Target, a four-helix bundle protein from an Acidobacteriota bacterium (possibly one domain of it): MTHERRITDFKDLEVWRAARVLRSEMYRVAGSLPDFEKFGLASQLRRAATSVTPNIAEGFGRFGYQENIQFCRQARGSIFELRDHLTTCVDQGYLELSEAKRLDSMAQRVAQILNGYLRSTLKLKMQKES

Starting antibody Fv, heavy (HC) and light (LC) variable domains: VH: EVQLVQSGAEVKKPGESLNISCKASGYTFTNYDIAWVRQLPGKGLEWMGIIYTGFSATRYSPSFQGQVTISADKSISTAYLQWRSLKASDSAVYYCARRERRYFSYDLWGRGTLVTVSS VL: QSVLTQPPSVSGAPGQRVTISCAGSSSNTGGRNSFYWYQQLPGTAPKLLIYGNDERPSGVPDRFSGSKSGTSASLAITGLQAEDEADYYCQSTASSGGNLAVFGTGTKVTVL

Structure prediction before any mutation:
Amino acid sequence: MTHERRITDFKDLEVWRAARVLRSEMYRVAGSLPDFEKFGLASQLRRAATSVTPNIAEGFGRFGYQENIQFCRQARGSIFELRDHLTTCVDQGYLELSEAKRLDSMAQRVAQILNGYLRSTLKLKMQKES
Amino acid sequence: EVQLVQSGAEVKKPGESLNISCKASGYTFTNYDIAWVRQLPGKGLEWMGIIYTGFSATRYSPSFQGQVTISADKSISTAYLQWRSLKASDSAVYYCARRERRYFSYDLWGRGTLVTVSS
Amino acid sequence: QSVLTQPPSVSGAPGQRVTISCAGSSSNTGGRNSFYWYQQLPGTAPKLLIYGNDERPSGVPDRFSGSKSGTSASLAITGLQAEDEADYYCQSTASSGGNLAVFGTGTKVTVL
């Protein structure tokens, strides 16, 4: 979070915007699965996808820097869960390998942006504590 | 040695049912999916549908949805294509093809089953 | 609906290069899907030539090559040989996630 860049809402965060795109792609993948996955893998994809953005948003809404960091770490965990589900999609023949690699790269990109946001938040926390 | 063996040619009348088969050998059946492809006389290839052999889930081309049934019996490594009521327009060669799951390539094909439907 | 358009025929002399186009639309390829190519010799089943736009399976000569540009694909055959006379089909996935497939209209290659 940059206090000098007119970030006034969680929706202004680059990481949240990137996570929103990832969420949309995971919903598309979930909708493309065979019907017998409706309450299985498809449900798990949607659950993990819809866990990333609210953790980022909730962390943004907390007063303490440490609380924000903890929610961001939860969001990162959900990103890695999505990456695992993509491997299952390939193994089961639901998703072509090239598309899975594209989506995995997208998930990794969101995690990279999130790590930068975490580092910036840690820096601000340390500055206030000095 | 790695092959898909299809059932023999069929001569049928309109209204009759038909079940043709595709038996896999030389590989683990549930590691690959099986699709069916129609080729009308003198025409190109038409993808009909696929069975995901792990859990027997199916997906059909919109053109074939409700027209045929795709199924499999994992215990004998065999996929099936079934009609409840054949039409003369179903006269064609029907191929089964194995789909590799990572690249979605159809890397192994049966020799085809000729189905002739005439009155 | 979903159509992959190929020229009905192409021809070349032995040793020449021929190319086969495969034109899709955004509704069935979306720019996300891979293209595949199959050779069908007269009276035989199709055989995979190219997968993943440009990859050759083991046993396919390197004179066969594939490429993709947006919603379209191309197969090139260099060093054309008499045995290359066959029908050639492109194929792509028809939906997001790659679960449906559509074959092209097919191209007859004639060796002069």

The site comprised two target loops, Leu33–Pro34 and Gly93–Glu96, and nearby helical residues, including Glu25, Arg28, Ser32, Phe36, Glu37, Val90–Gln92, Leu97–Glu99 and Arg102. Below, antibody residues carry HC or LC and are numbered sequentially along each chain; unprefixed residues belong to the target.

All structures and binding effects were computed, and only experiments could confirm them. Each trial introduced one mutation into the incumbent, the best design up to that point.

## Trial 1: HC position 57

HC p.Ala57Arg placed a long, positively charged side chain in CDR-H2, where alanine had packed against Phe36. Relative to the incumbent, the variant was predicted to bind far worse, and it was discarded. No reliable pose emerged, so contacts could not explain the result. The surroundings in this design may have accommodated arginine poorly.

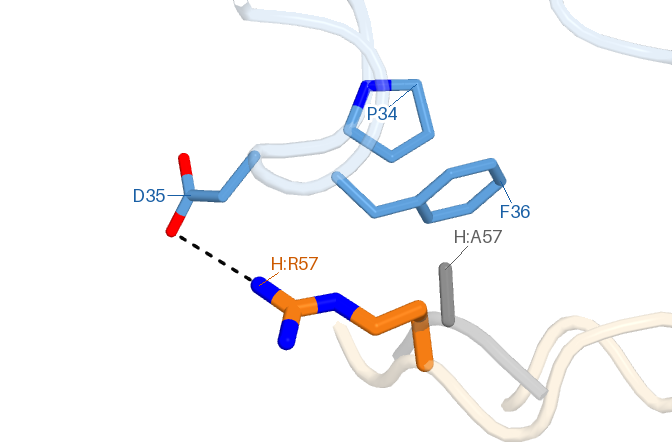
HC p.Ala57Arg near Pro34, Asp35 and Phe36, with the old side chain gray, the new one orange and target residues blue. Only one of the repeated predictions is pictured each time, with dashes for its possible hydrogen bonds; the text counts only contacts that most of the models share.

## Trial 2: HC position 99

HC p.Arg99His replaced a CDR-H3 arginine that had hydrogen-bonded to the backbone of Gly93. The mutation was predicted to favor complex formation, and the variant became the incumbent. Histidine only grazed Gly93, while HC Tyr52 gained packing against Phe36. A shorter, mostly neutral side chain may have let the neighboring loops settle against the target, outweighing the lost hydrogen bond.

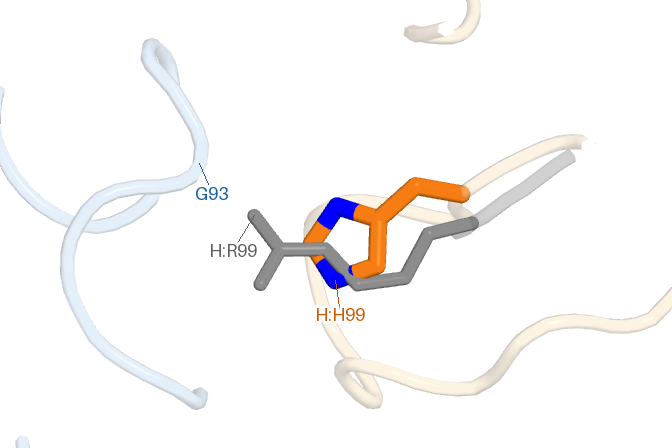
HC p.Arg99His beside Gly93.

## Trial 3: HC position 101

HC p.Arg101Ala truncated a CDR-H3 side chain that had packed against Gln92 and Gly93. The predicted outcome was a large loss of affinity, and the arginine was retained. The variant could not be placed on the target with confidence. Plausibly, a methyl group was too short to cover the end of the helix as arginine had done.

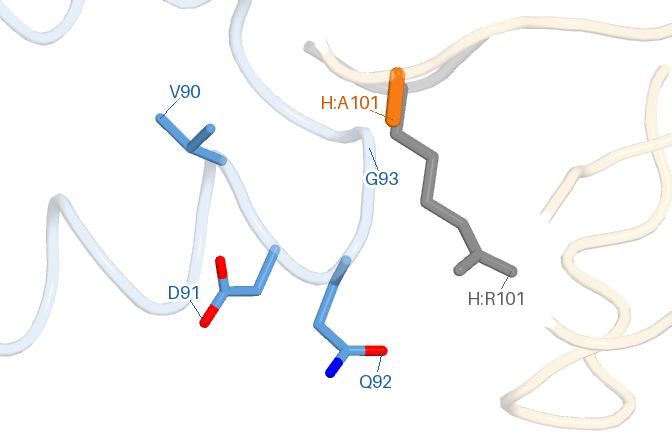
HC p.Arg101Ala, superimposed on the earlier design's pose, with Val90, Asp91, Gln92 and Gly93.

## Trial 4: HC position 52

HC p.Tyr52Gln exchanged a CDR-H2 ring, which had packed against Pro34, Phe36 and Tyr94, for a flexible amide. The variant was computed to bind far worse than the incumbent and was set aside. Glutamine made only glancing contact with Gln92 and Tyr94. Proline and aromatic side chains pack well against flat rings, and the particular fit of tyrosine among these three was probably what glutamine lacked.

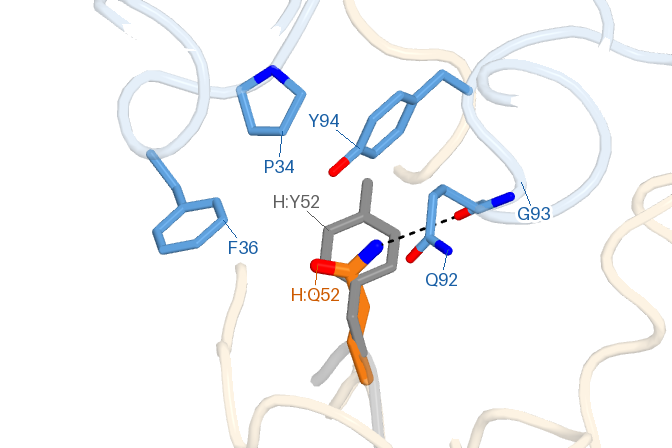
HC p.Tyr52Gln among Pro34, Phe36, Gln92, Gly93 and Tyr94.

## Trial 5: LC position 36

LC p.Tyr36Phe removed the hydroxyl from a CDR-L1 tyrosine that had hydrogen-bonded to Glu96. In the model, this strongly disfavored complex formation, so tyrosine stayed. No dependable pose was obtained. Because the ring was preserved, the result pointed to the hydroxyl: a carboxylate at an interface needs hydrogen-bond donors to replace the water it gives up.

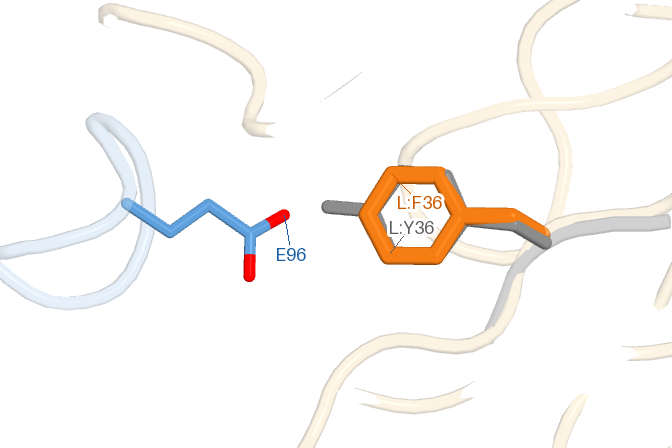
LC p.Tyr36Phe beside Glu96.

## Trial 6: HC position 55

HC p.Phe55Lys altered a CDR-H2 residue that had packed against Phe36 in the starting design but had no persistent target contact in the incumbent. A gain of affinity was predicted, and the mutation was carried forward. Lysine packed against Phe36 and Gln92 and formed a salt bridge with Glu37, while LC Arg32 gained packing against Arg102. Lysine probably suited this spot because its hydrocarbon stem could lie against a ring while its charged tip reached an acid.

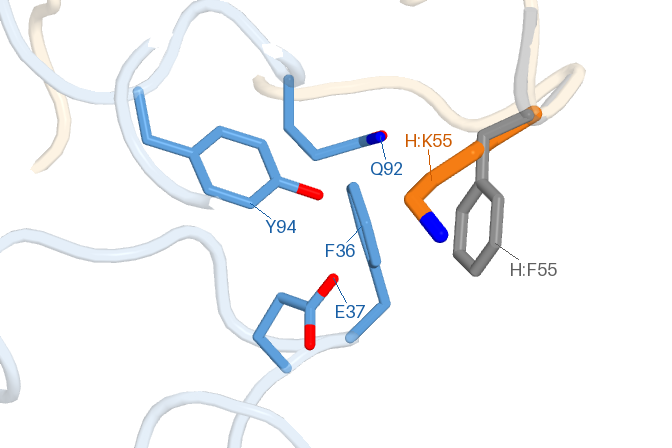
HC p.Phe55Lys with Phe36, Glu37, Gln92 and Tyr94.

## Trial 7: HC position 52

HC p.Tyr52Trp enlarged the aromatic side chain that lay against Pro34, Phe36 and Tyr94. Compared with the incumbent, the variant was expected to bind far worse, and it was rejected. Tryptophan kept Pro34 and Tyr94 and hydrogen-bonded to the Gly93 backbone, but lost Phe36. HC Arg59 also traded its packing on Pro34 for a hydrogen bond to the Leu33 backbone. Together with the glutamine result, this suggested that the site selected for the shape of tyrosine, and that aromatic character alone was insufficient.

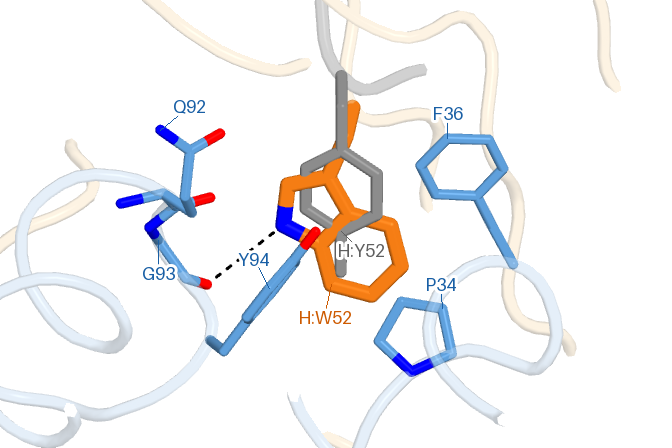
HC p.Tyr52Trp among Pro34, Phe36, Gln92, Gly93 and Tyr94.

## Trial 8: HC position 57

HC p.Ala57Arg was tested again, now alongside HC His99 and HC Lys55, with the alanine still packed against Phe36. As modelled, the mutation favored complex formation, and the variant became the incumbent. Arginine also packed against Phe36, perhaps offering the ring more surface, although it gained no new partner to explain the improvement. The contrast with trial 1 indicated that the effect depended on background. Whether HC His99, HC Lys55 or both made the difference was not resolved.

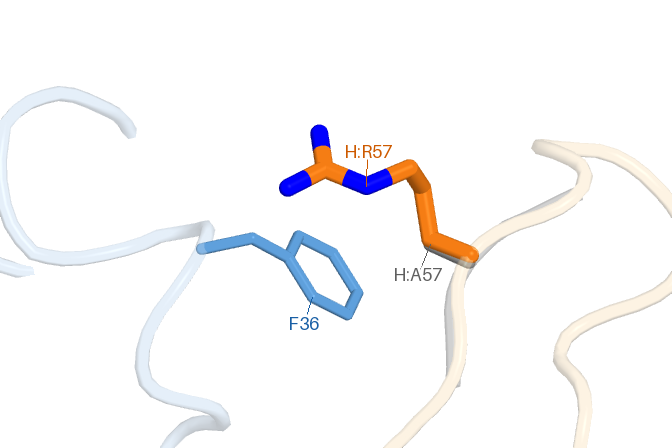
HC p.Ala57Arg beside Phe36.

## Trial 9: HC position 33

HC p.Asp33Phe put a hydrophobic ring in CDR-H1, where aspartate had just brushed Gln92. The computed outcome was a loss of affinity, and the incumbent stood. Phenylalanine packed against Gln92 and Gly93, and new hydrogen bonds linked HC Arg101 to the Asp91 backbone and LC Thr93 to Glu96. However, packing was lost between HC Tyr52 and Pro34, HC Arg101 and Gly93, and HC Tyr103 and Leu97. The ring apparently made its contacts by displacing more useful ones.

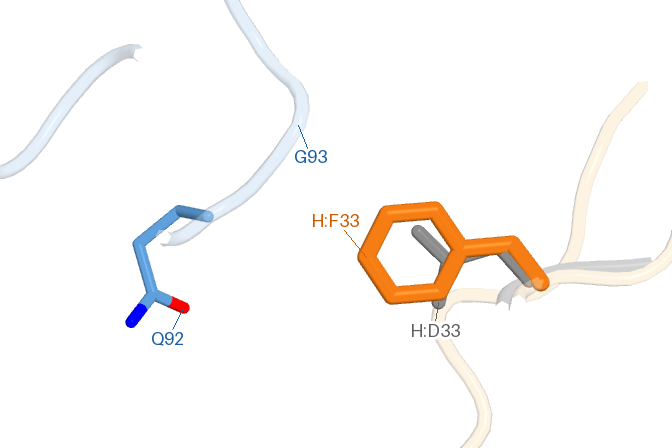
HC p.Asp33Phe with Gln92 and Gly93.

## Trial 10: HC position 104

HC p.Phe104Leu substituted a branched aliphatic side chain for a CDR-H3 ring that had spanned Gly93, Tyr94, Leu95 and Glu96. The variant was predicted to bind far worse than the incumbent and was dropped. Leucine reached only Gly93 and Glu96. LC Tyr36 also lost its hydrogen bond to Glu96, and LC Arg32 its packing on Glu99. The broad ring seemed both to cover the target loop and to position it against the light chain.

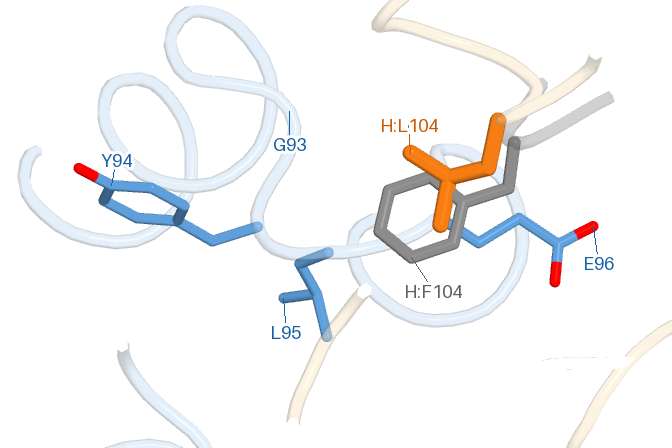
HC p.Phe104Leu along Gly93, Tyr94, Leu95 and Glu96.

## Trial 11: LC position 33

LC p.Asn33Ser shortened a polar CDR-L1 residue that had made no lasting contact with the target. The mutation was expected to leave complex formation about the same, and it was not adopted. Serine made no lasting contact either, although LC Arg32 lost its packing on Glu99. That contact was perhaps of little consequence by itself.

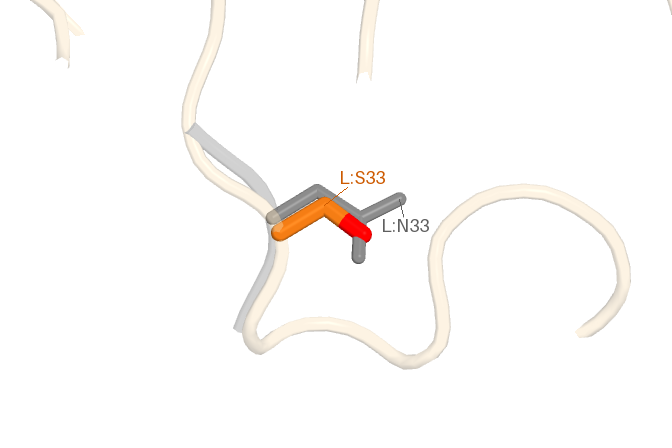
LC p.Asn33Ser, with no target residue close enough to be drawn.

## Trial 12: HC position 102

HC p.Arg102Leu replaced a CDR-H3 arginine that had packed against Val90 and Leu97 and shared a backbone-to-backbone hydrogen bond with Leu97. The prediction was a large loss of affinity, so arginine was kept. Without a credible pose, the cause remained uncertain. Leucine might seem a natural partner for two aliphatic residues, but the longer, unbranched stem of arginine may have been needed to fit them while keeping the backbones paired.

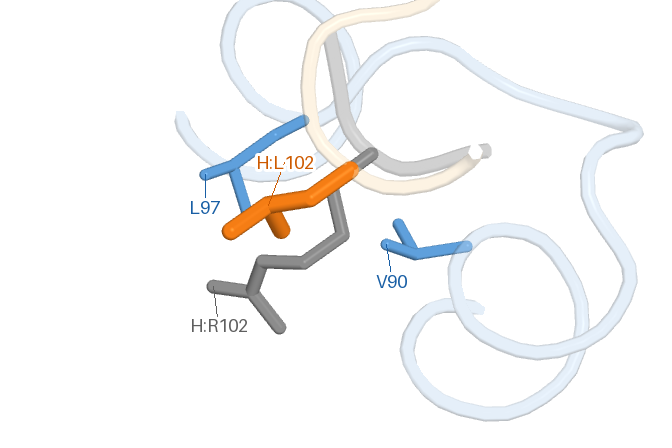
HC p.Arg102Leu, superimposed on the earlier design's pose, with Val90 and Leu97.

## Trial 13: LC position 100

LC p.Leu100Met introduced a more flexible side chain in CDR-L3, where leucine had lightly touched Gly93. Relative to the incumbent, the variant was predicted to bind worse, and it was not kept. Methionine held no steady target contact, while LC Ser34 gained a backbone hydrogen bond to Glu96. These small changes did not clearly account for the result.

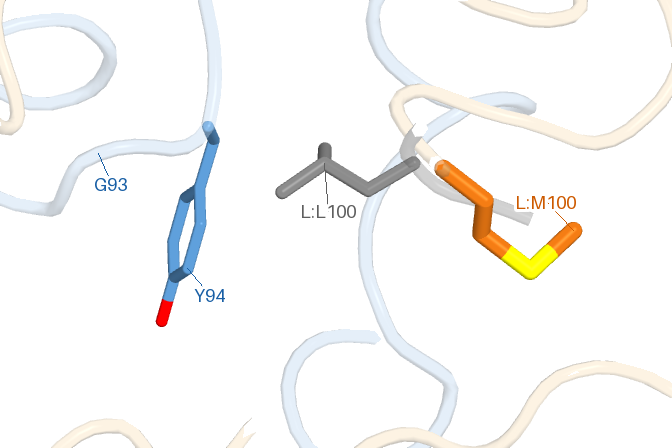
LC p.Leu100Met near Gly93 and Tyr94.

## Trial 14: LC position 32

LC p.Arg32Met neutralized a CDR-L1 residue that had packed against Arg28, Glu99 and Arg102, close to the like charges of both arginines. The mutation was computed to disfavor complex formation, and the incumbent was unchanged. Methionine touched only Arg102, and HC Lys55 lost its packing on Phe36. Any relief of repulsion was apparently outweighed by lost packing. Nearby acids may also have offset the charge, since LC Arg32 had formed a salt bridge with Glu25 in the starting design.

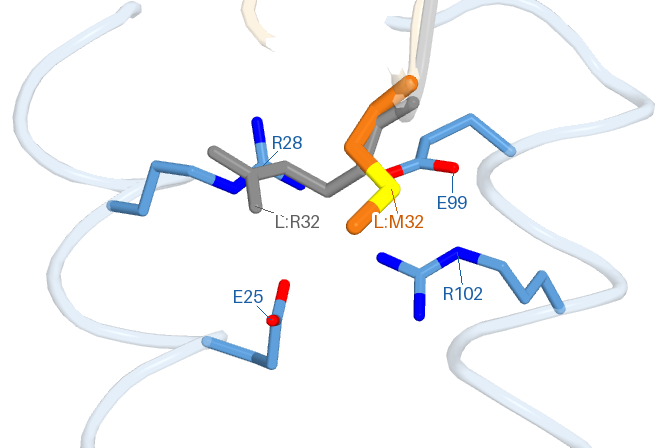
LC p.Arg32Met with Glu25, Arg28, Glu99 and Arg102.

## The resulting design

The best design came from trial 8 and combined HC p.Phe55Lys, HC p.Ala57Arg and HC p.Arg99His. It was predicted to bind far better than the starting antibody, with moderate confidence in the modelled interface. HC Lys55 still packed against Phe36, but its salt bridge with Glu37 did not persist in this model.

Final sequence: VH: EVQLVQSGAEVKKPGESLNISCKASGYTFTNYDIAWVRQLPGKGLEWMGIIYTGKSRTRYSPSFQGQVTISADKSISTAYLQWRSLKASDSAVYYCARHERRYFSYDLWGRGTLVTVSS VL: QSVLTQPPSVSGAPGQRVTISCAGSSSNTGGRNSFYWYQQLPGTAPKLLIYGNDERPSGVPDRFSGSKSGTSASLAITGLQAEDEADYYCQSTASSGGNLAVFGTGTKVTVL

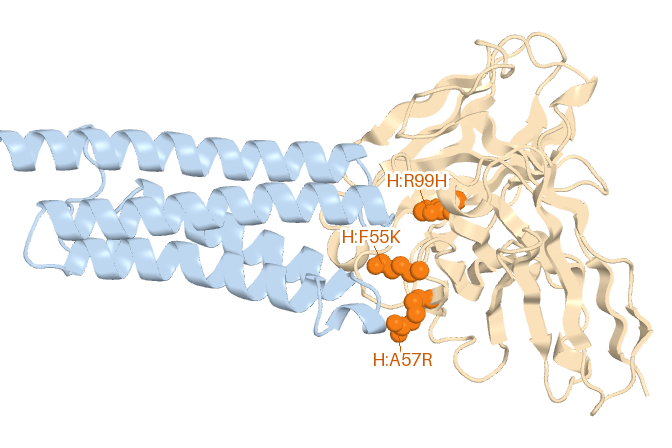
The final complex, with the target pale blue, the antibody pale orange and side chains that differ from the start as orange spheres.

## What the target wants from a binder

The predictions favored close coverage of the stretch from Val90 to Leu97. This meant a phenylalanine ring at HC 104 along Gly93–Glu96, and long arginine side chains at HC 101 against Gly93 and at HC 102 against Val90 and Leu97. Glu96 called for hydrogen-bond partners, notably the hydroxyl of LC Tyr36, accompanied by LC Ser34.

On the adjoining patch, the models preferred tyrosine at HC 52 to bridge Pro34, Phe36 and Tyr94. They also favored long, basic side chains beside Phe36 at HC 55 and HC 57, although arginine at HC 57 helped only with HC His99 and HC Lys55 already present. Histidine was preferred to arginine at HC 99, and arginine to methionine at LC 32.

The predictions argued against shortening the arginines at HC 101 and HC 102, reshaping the rings at HC 52 and HC 104, removing the LC Tyr36 hydroxyl, placing a bulky ring at HC 33 or putting methionine at LC 100. Added hydrogen bonds did not rescue the modelled affinity where established packing was lost.